# Substitutions in a nanobody against an actinomycete thioesterase

The target is a thioesterase from Actinomycetes.

Target sequence: MDAYGHVNNVVYLRYLEEARVDMLFVHAPTQGASRLAEGVVVAKHEIEYLKPLRFRPEPIRVETWVTRVENASFRLAYEVRDPDVVYARAASVMVPYDLVENRPRRLLPEERKVLETFLEAA

Starting nanobody, numbered sequentially along the chain: AVQLQASGGGFVQPGGSLRLSCAASGFTDRIYIMGWFRQAPGKEREFVSAISSSGDRIYYADSVKGRFTISRDNSKNTVYLQMNSLRAEDTATYYCAAAGVSLDSGYLNIYWGQGTQVTVSS

In silico complex, binder last:
């Protein structure tokens, strides 16, 4: 990680990617929106480092939820944590993408419905 | 592009077992998770099980918990689904899938294998 044995910012971003993939590959398809993952890009990340996280063999919990659903984007929030400690908070703006037309697209009604099942207050 | 080869389907009586395999090749993306979906005639494709590339995140649909076990062999880039205590409702075409993020574009991609038929009937 870094020279002091801490998780660096690149590793935090990888944790967020893994949680996002789990949401879109596992959790959204369970609700019937498997296509949502095939064409979504990250337009923006924000991350706040709250406490140092040491490298360790035990898994770290990454909690992910939706905070906002727009016509052509949606916002995810994340916490990287243990039961009693939050190491980082983050947010991402996600943009659905049309791979055939190679441009941003609007969310489909079924995609919006599924994202709304993950919706929680910011 | 990632290519997925699924095998191991067949005909089995209720209470029997089958083991599915999915071998992956052609790694041009960062693959985070691989898993299995299934589709019965006249029904929508549904999530069955998934395992992260690190092996530390494992997911099951409620309908298969306790009966199916997913595992992976990293040396062969192969994922296995051990299906025990099979029931008639498990009859479906089973699809291997993998999800990752393109290193070039940042897009989330899902790759699908050919289906393998599982038929559970007396």
């Amino acid at each position: 990680m870094d020279a002091y044995g801490h998780v660096n910012n690149v590793v935090y971003l990888r944790y967020l990617e893994e949680a996002r993939v789990d949401m879109l590959f596992v959790h959204a398809p369970t609700q019937g929106a498997s296509r949502l993952a095939e064409g979504v890009v990250v337009a923006k990340h924000e991350i706040e480092y709250l406490k140092p996280l040491r490298f360790r063999p035990e898994p770290i919990r990454v909690e992910t939820w939706v905070t906002r659903v727009e016509n052509a984007s949606f916002r995810l929030a994340y916490e990287v944590r243990d039961p009693d400690v939050v190491y980082a908070r983050a947010a991402s703006v996600m943009v659905p993408y049309d791979l055939v037309e190679n441009r941003p697209r609007r969310l489909l009604p079924e995609e919006r419905k599924v994202l709304e099942t993950f919706l929680e207050a910011a | 592009a990632v290519q997925l080869q699924a095998s191991g389907g067949g005909f089995v009586q209720p209470g029997g077992s089958l083991r599915l395999s999915c071998a992956a090749s052609g790694f041009t993306d960062r693959i985070y998770i691989m898993g299995w979906f299934r589709q019965a005639p006249g029904k929508e494709r549904e999530f069955v099980s998934a395992i992260s590339s690190s092996g530390d995140r494992i997911y099951y649909a409620d309908s298969v918990k306790g009966r199916f076990t997913i595992s992976r062999d990293n040396s062969k880039n192969t994922v296995y689904l051990q299906m025990n205590s099979l029931r008639a409702e498990d009859t479906a075409t089973y699809y291997c899938a993998a999800a990752g993020v393109s290193l070039d574009s940042g897009y989330l991609n899902i790759y699908w294998g050919q289906g393998t038929q599982v038929t559970v009937s007396s």

All structures and outcomes here come from computed predictions of the interface, and none from measurement.

## Round 1: Y107L

Is the Y107L variant predicted to hold onto the target as well as the starting design? Yes, and even better.

Tyr107 in the binder's CDR3 rests against target Val41 and Leu99. Leucine keeps those partners and adds Gly39, Val40 and Tyr97. Next door, binder Leu108 gains backbone hydrogen bonds with target Gly39 and Val40, while framework Phe47 meets target Thr30. The smaller, branched side chain probably fits this nonpolar patch better, letting the backbones draw together. This variant becomes the parent, the design on which further substitutions are made.

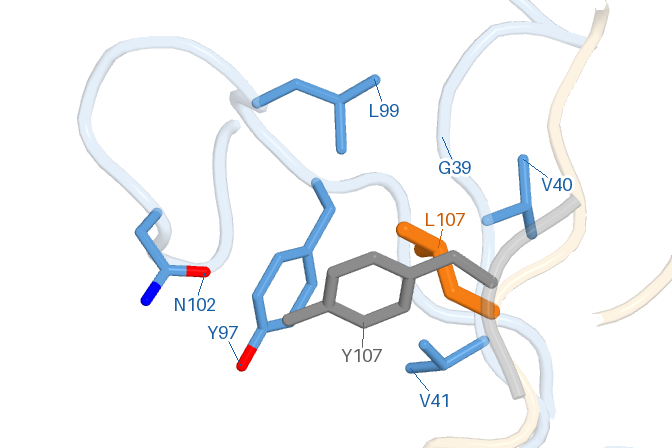
Y107L, with the old side chain in gray, the new one in orange, and target residues including Gly39, Val40, Val41, Tyr97 and Leu99 in blue. Dashes in these pictures mark polar contacts in a single prediction; only those that persist from model to model count as bonds in the text.

## Round 2: A99V

Say we engineer A99V into the binder. Gain, loss, or no real change in predicted binding? A large loss.

Ala99 in CDR3 lies against the ring of target Phe25, part of a helix. With valine, the nanobody can no longer be placed reliably on the target, so there are no new contacts to inspect. A likely reading is that the space fits a methyl group and nothing branched. Ala99 stays.

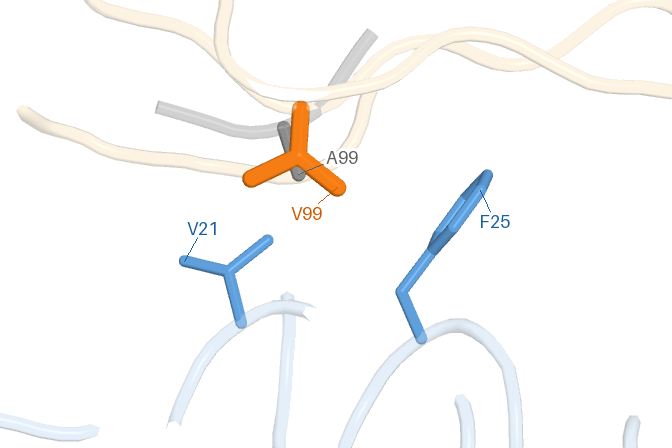
A99V beside target Val21 and Phe25.

## Round 3: N109I

Is predicted binding lower or higher after N109I? Neither; it is essentially the same.

Asn109 in CDR3 only grazes target Ala37, Glu38, Gly39 and Leu99, and isoleucine grazes Ala37 alone. Binder Phe47 loses target Thr30, and binder Leu108 loses its backbone bond to target Gly39, without evident cost. The side chain seems too peripheral for added hydrophobicity to pay, and the parent keeps Asn109.

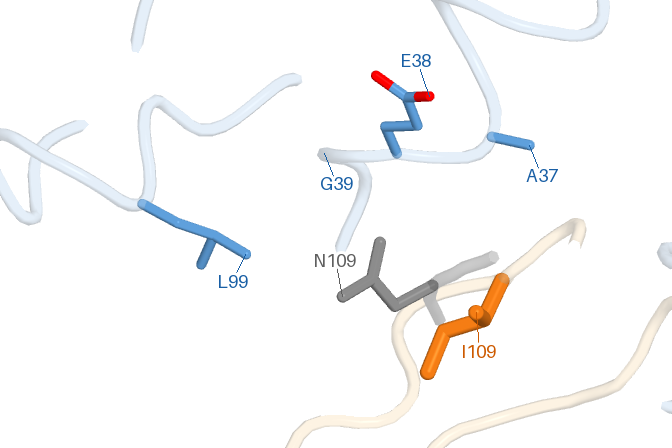
N109I with target Ala37, Glu38, Gly39 and Leu99.

## Round 4: R30K

At a best estimate, does R30K strengthen, weaken or preserve binding? It preserves it, by this prediction.

In this parent, Arg30 of CDR1 sits near target Arg14, another positive charge, and lacks the salt bridge to target Glu17 seen in the starting design. Lysine makes no lasting contact with the target. There is apparently little to lose in this setting and nothing gained, so Arg30 remains.

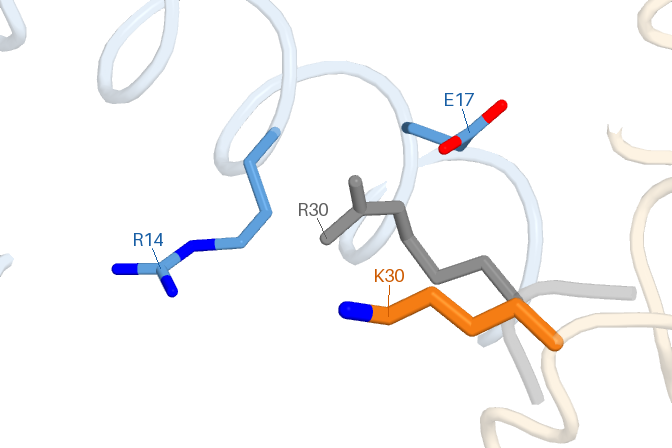
R30K with target Arg14 and Glu17.

## Round 5: R57Y

Is the R57Y variant expected to bind worse than the parent? Yes, far worse.

Arg57 in CDR2 forms salt bridges with Glu18 and Asp22 on the target helix and also presses against Asp22. The tyrosine variant yields no trustworthy arrangement of the complex. A neutral ring cannot balance these acidic residues, which plausibly accounts for the drop. The substitution is discarded.

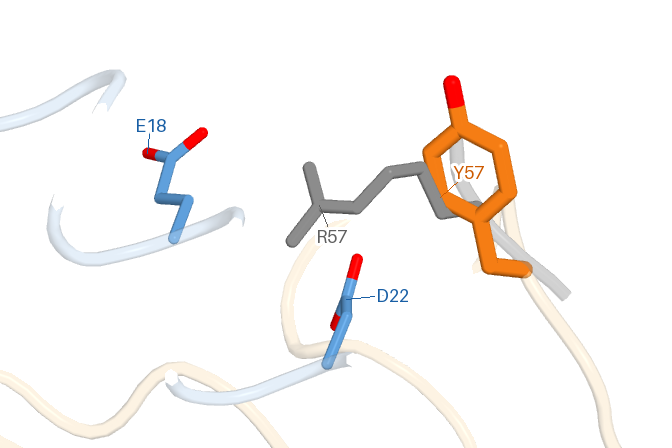
R57Y near target Glu18 and Asp22.

## Round 6: R57H

For predicted binding, is R57H an upgrade or a downgrade? A downgrade.

Histidine only brushes target Glu18 and Asp22, where arginine makes salt bridges, and binder Leu107 loses its contact with target Val40. Histidine is shorter and mostly uncharged at neutral pH. Together with the tyrosine result, this suggests that the position needs reach and positive charge. Arg57 is retained.

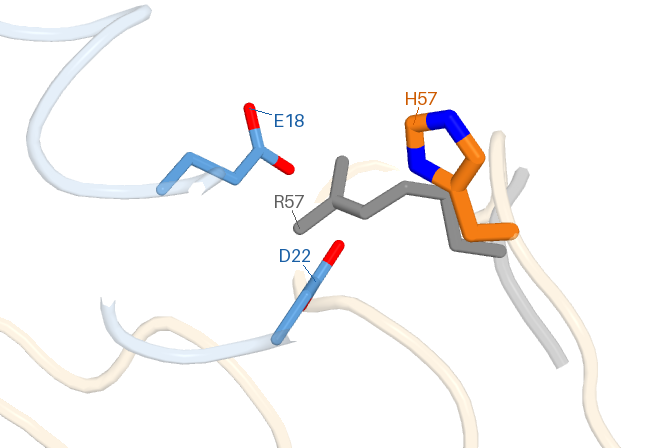
R57H near target Glu18 and Asp22.

## Round 7: A98V

Does the A98V variant still hold the target as well as before? Yes, just as well, according to the prediction.

Alanine and valine at this CDR3 position both make only glancing contact with target Phe25. Binder Leu108 meanwhile trades target Ala37 for Leu24. The same exchange is very costly at neighbouring position 99, so position 98 presumably has room because it does not bear directly on the ring. With no benefit, the parent keeps Ala98.

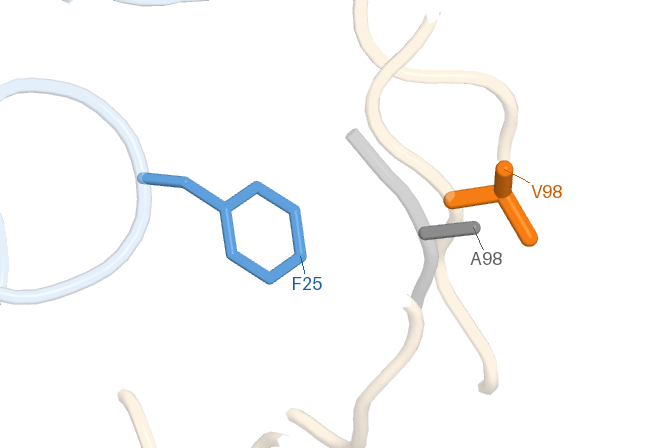
A98V and target Phe25.

## Round 8: R30P

Suppose the binder carries R30P. Should we expect a gain, a loss or no real change in binding? No real change.

Proline removes the positive charge near target Arg14 and finds no stable partner of its own. It also restricts the backbone, which CDR1 appears to tolerate. As with lysine, the result suggests that position 30 contributes little in this parent, which goes forward unchanged.

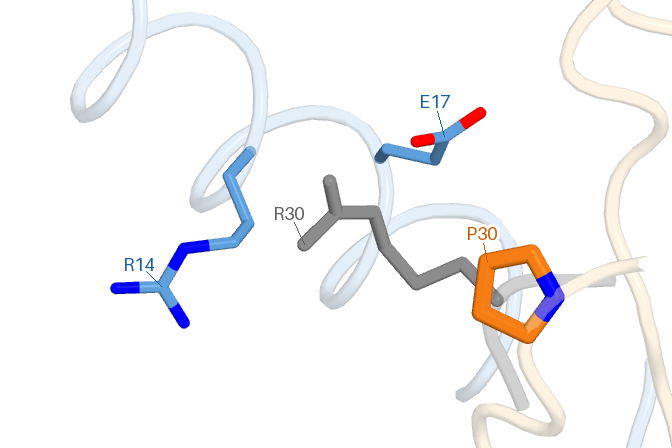
R30P with target Arg14 and Glu17.

## Round 9: G106E

After G106E, is computed binding lower or higher? Neither; it stays about level.

Gly106 in CDR3 lightly touches target Val40 and Val41. Glutamate instead puts a negative charge near target Glu17. Elsewhere, binder Arg30 gains a salt bridge to that same Glu17, and binder Phe47 leaves target Thr30. The favorable and unfavorable changes may cancel. The substitution is not carried forward.

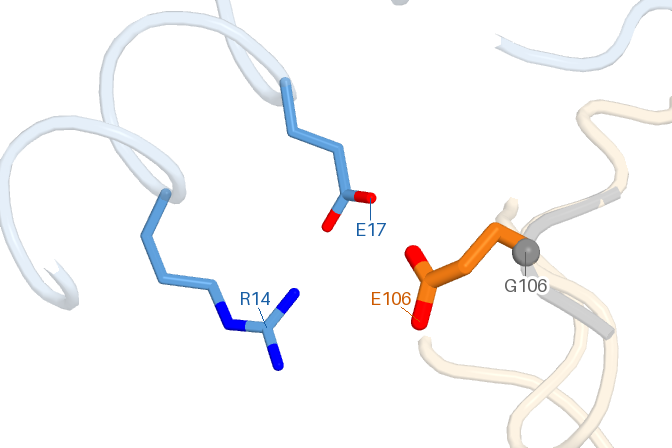
G106E with target Arg14 and Glu17.

## Round 10: A50S

Would you estimate that A50S strengthens, weakens or preserves binding? It weakens it, as modelled.

Ala50 in CDR2 sits against target Phe25. Serine still does, although binder Leu108 loses contact with target Ala37. The contacts alone explain little, but a hydroxyl beside a nonpolar ring may give up water without getting a hydrogen bond in return. Ala50 stays.

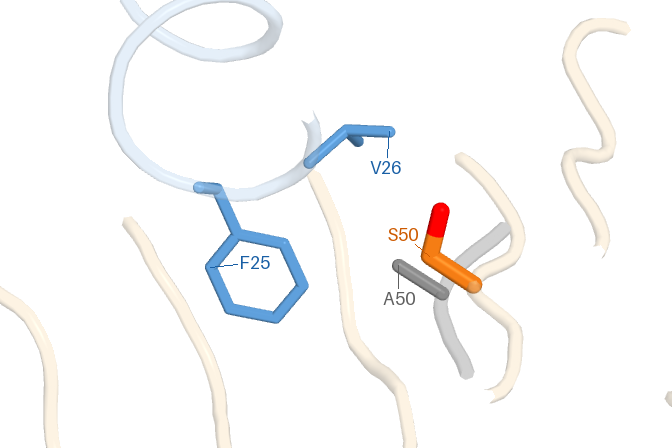
A50S beside target Phe25 and Val26.

## Round 11: A99I

Is the A99I variant a worse predicted binder than the parent? Yes, by a wide margin.

Alanine's snug contact with target Phe25 gives way to a complex with no dependable binding geometry. Isoleucine, like valine, branches right next to the backbone. Both could suit an aromatic partner chemically, so their shared result points to a lack of space. The parent again keeps Ala99.

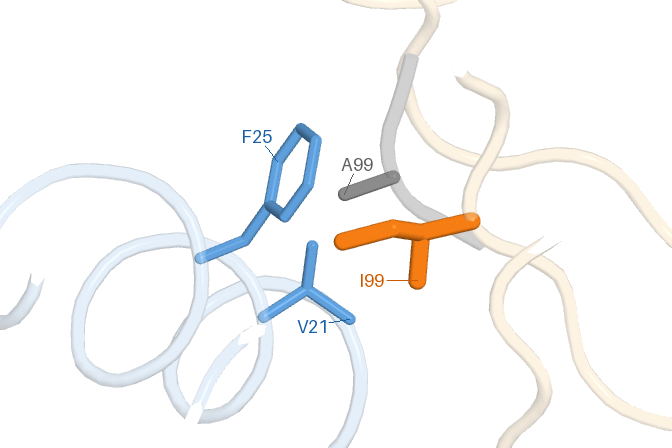
A99I beside target Val21 and Phe25.

## Round 12: Y32S

Is Y32S an upgrade or a downgrade for modelled binding? An upgrade.

Tyr32 in CDR1 hydrogen-bonds to target Glu17 and lies across Glu17, Glu18 and Val21. Serine keeps only the Val21 contact, but other binder residues gain: Arg30 forms a salt bridge with target Glu17, Ile33 reaches target Val21, and Arg57 settles against target Glu18. Binder Phe47 loses target Thr30. The bulky ring may have been keeping its neighbours from the helix, despite its own contacts. This variant, carrying Y107L and Y32S, is the new parent.

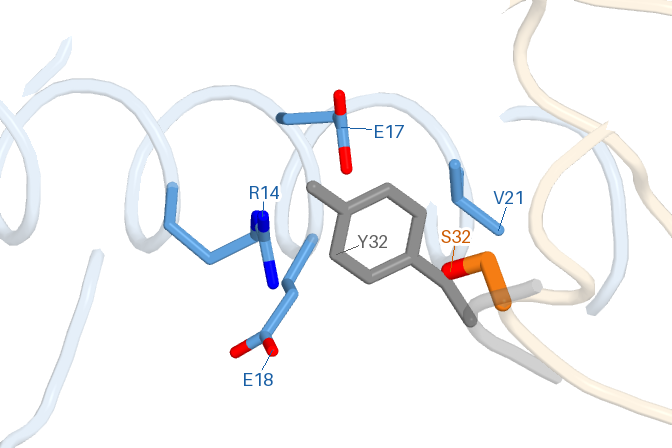
Y32S with target Arg14, Glu17, Glu18 and Val21.

## Round 13: R30N

Is the R30N variant expected to hold on as well as this parent? No, less well.

Binder Arg30 is still near target Arg14, but now also pairs with target Glu17. Asparagine has no persistent contact, and binder Asn109 comes away from target Glu38. The lysine and proline variants were made in a parent without that salt bridge, which may be why replacing arginine cost nothing then and does now. Arg30 is kept.

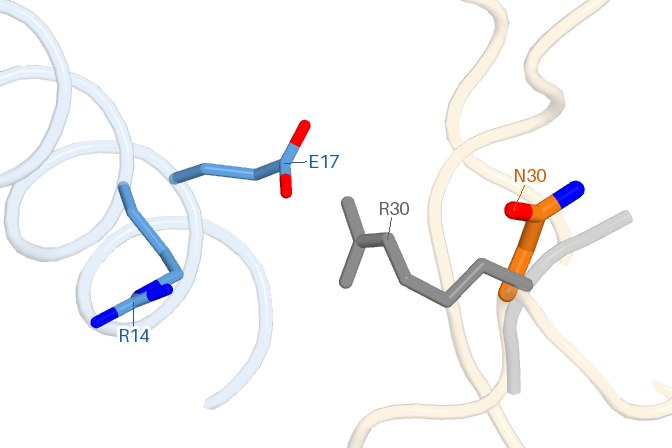
R30N with target Arg14 and Glu17.

## Round 14: G35A

Say we put G35A into the binder. Is the predicted effect on binding a gain, a loss or no real change? A loss.

Gly35, at the end of CDR1, hardly meets target Phe25. Alanine's methyl group does press on the ring, but binder Ala50 loses its own contact with it, and binder Ile33 and Leu108 both lose target Val21. The added bulk probably props the surfaces apart. Gly35 remains.

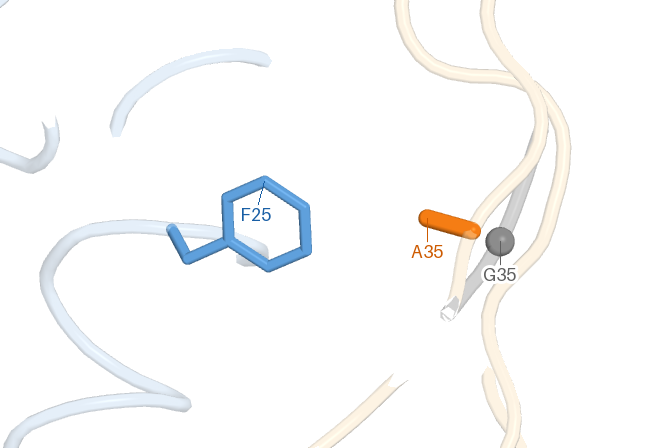
G35A and target Phe25.

## Round 15: Y59N

Does Y59N leave predicted binding lower or higher? Much lower.

Tyr59 in CDR2 hydrogen-bonds to target Asp22 and spreads over Asp22, Val26 and His27. Asparagine retains only Val26, and binder Arg57 loses both its packing and its salt bridge with target Glu18. Though polar, asparagine seems too short to replace the hydroxyl and too small to replace the ring, which may also help position Arg57. The parent keeps Tyr59.

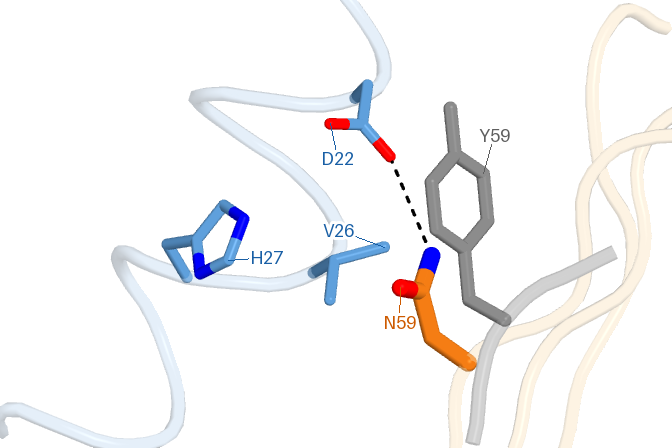
Y59N with target Asp22, Val26 and His27.

## Round 16: R57I

What is the best estimate for R57I: stronger, weaker or preserved binding? Far weaker, by this prediction.

In this parent, binder Arg57 lies against target Glu18 and Asp22 and forms salt bridges with both. With isoleucine, no convincing complex emerges. A short hydrocarbon offers nothing to carboxylates, in line with the inference from tyrosine and histidine that this site calls for a long cation. Arg57 stays.

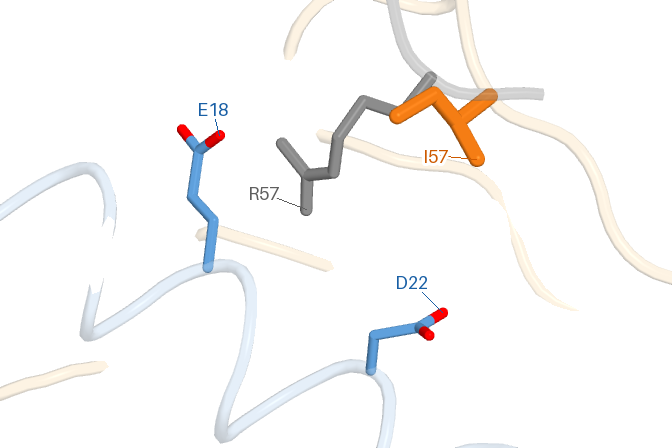
R57I near target Glu18 and Asp22.

## Round 17: R30E

Is the R30E variant predicted to bind worse than the parent? Yes, much worse.

Glutamate gives up arginine's salt bridge to target Glu17 and makes no steady contact, even with nearby target Arg14. Binder Ser32 and Ile33 lose target Val21. In CDR3, Leu108 loses its backbone bond to target Gly39, and new contacts of Leu108 with target Leu24 and Ile110 with target Glu38 do not compensate. Repulsion from the acidic helix could explain why this costs more than neutral asparagine. The substitution is dropped.

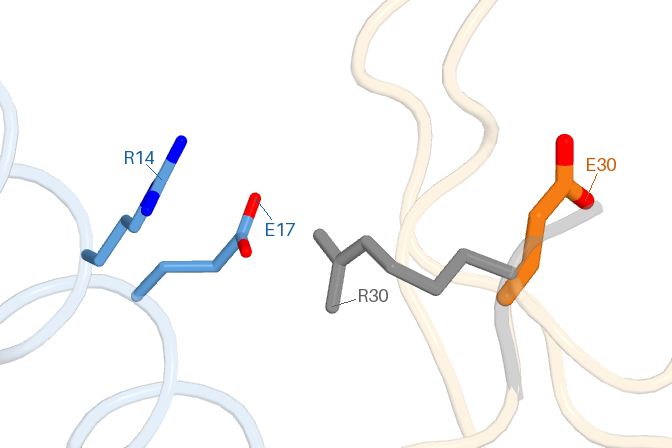
R30E with target Arg14 and Glu17.

## Round 18: I110T

For computed binding, is I110T an upgrade or a downgrade? An upgrade.

Ile110 in CDR3 touches target Phe25 and Ala37 and shares a backbone hydrogen bond with Ala37. Threonine keeps that bond and the Phe25 contact, and exchanges the packing on Ala37 for a side-chain hydrogen bond to its backbone. Framework Arg45 also gains a salt bridge with target Glu38. Threonine plausibly suits this boundary by offering a methyl to the ring and a hydroxyl to the loop. I110T is carried forward.

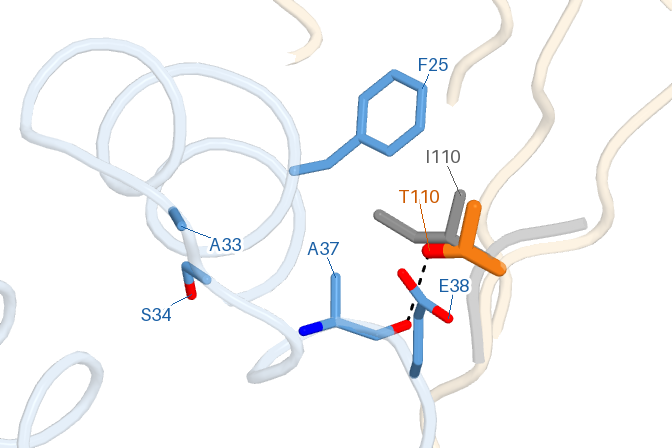
I110T with target Phe25, Ala33, Ser34, Ala37 and Glu38.

## Y32S, Y107L and I110T together

The best design in the series carries these three substitutions. It ranks far above the start in predicted binding, and its interface is modelled with confidence.

Final sequence: AVQLQASGGGFVQPGGSLRLSCAASGFTDRISIMGWFRQAPGKEREFVSAISSSGDRIYYADSVKGRFTISRDNSKNTVYLQMNSLRAEDTATYYCAAAGVSLDSGLLNTYWGQGTQVTVSS

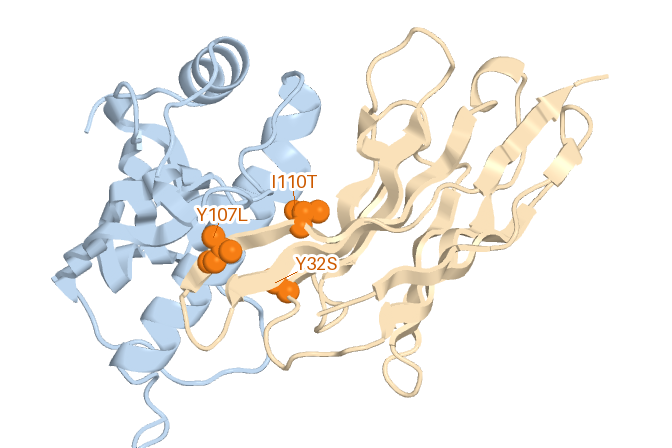
The whole final complex, with the target in pale blue, the binder in pale orange, and binder Ser32, Leu107 and Thr110 as orange spheres.

## What this target wants from a binder

The predictions favor a close, largely nonpolar fit around target Phe25, supplied by binder Ile33, Phe37, Ala97, Ala99 and Thr110. Nearby, the binder does better with glycine at 35 and alanine at 50.

Along the target's acidic helix face, they favor long positive side chains: binder Arg57 for Glu18 and Asp22 and, with a small serine at binder position 32, Arg30 for Glu17. Binder Tyr59 adds an aromatic surface and a hydrogen bond to target Asp22.

At target Ala37 to Val41, they favor a CDR3 that can pair with the backbone, with leucines at 107 and 108 and a hydroxyl-bearing threonine at 110. The substitutions tried at binder positions 98, 106 and 109 make little difference.

On these predictions, the changes to avoid in the binder are extra bulk at 35 or 99, a polar group at 50, a short side chain at 59, loss of the positive charge at 57, and a neutral or especially an acidic residue at 30 once arginine there can reach target Glu17.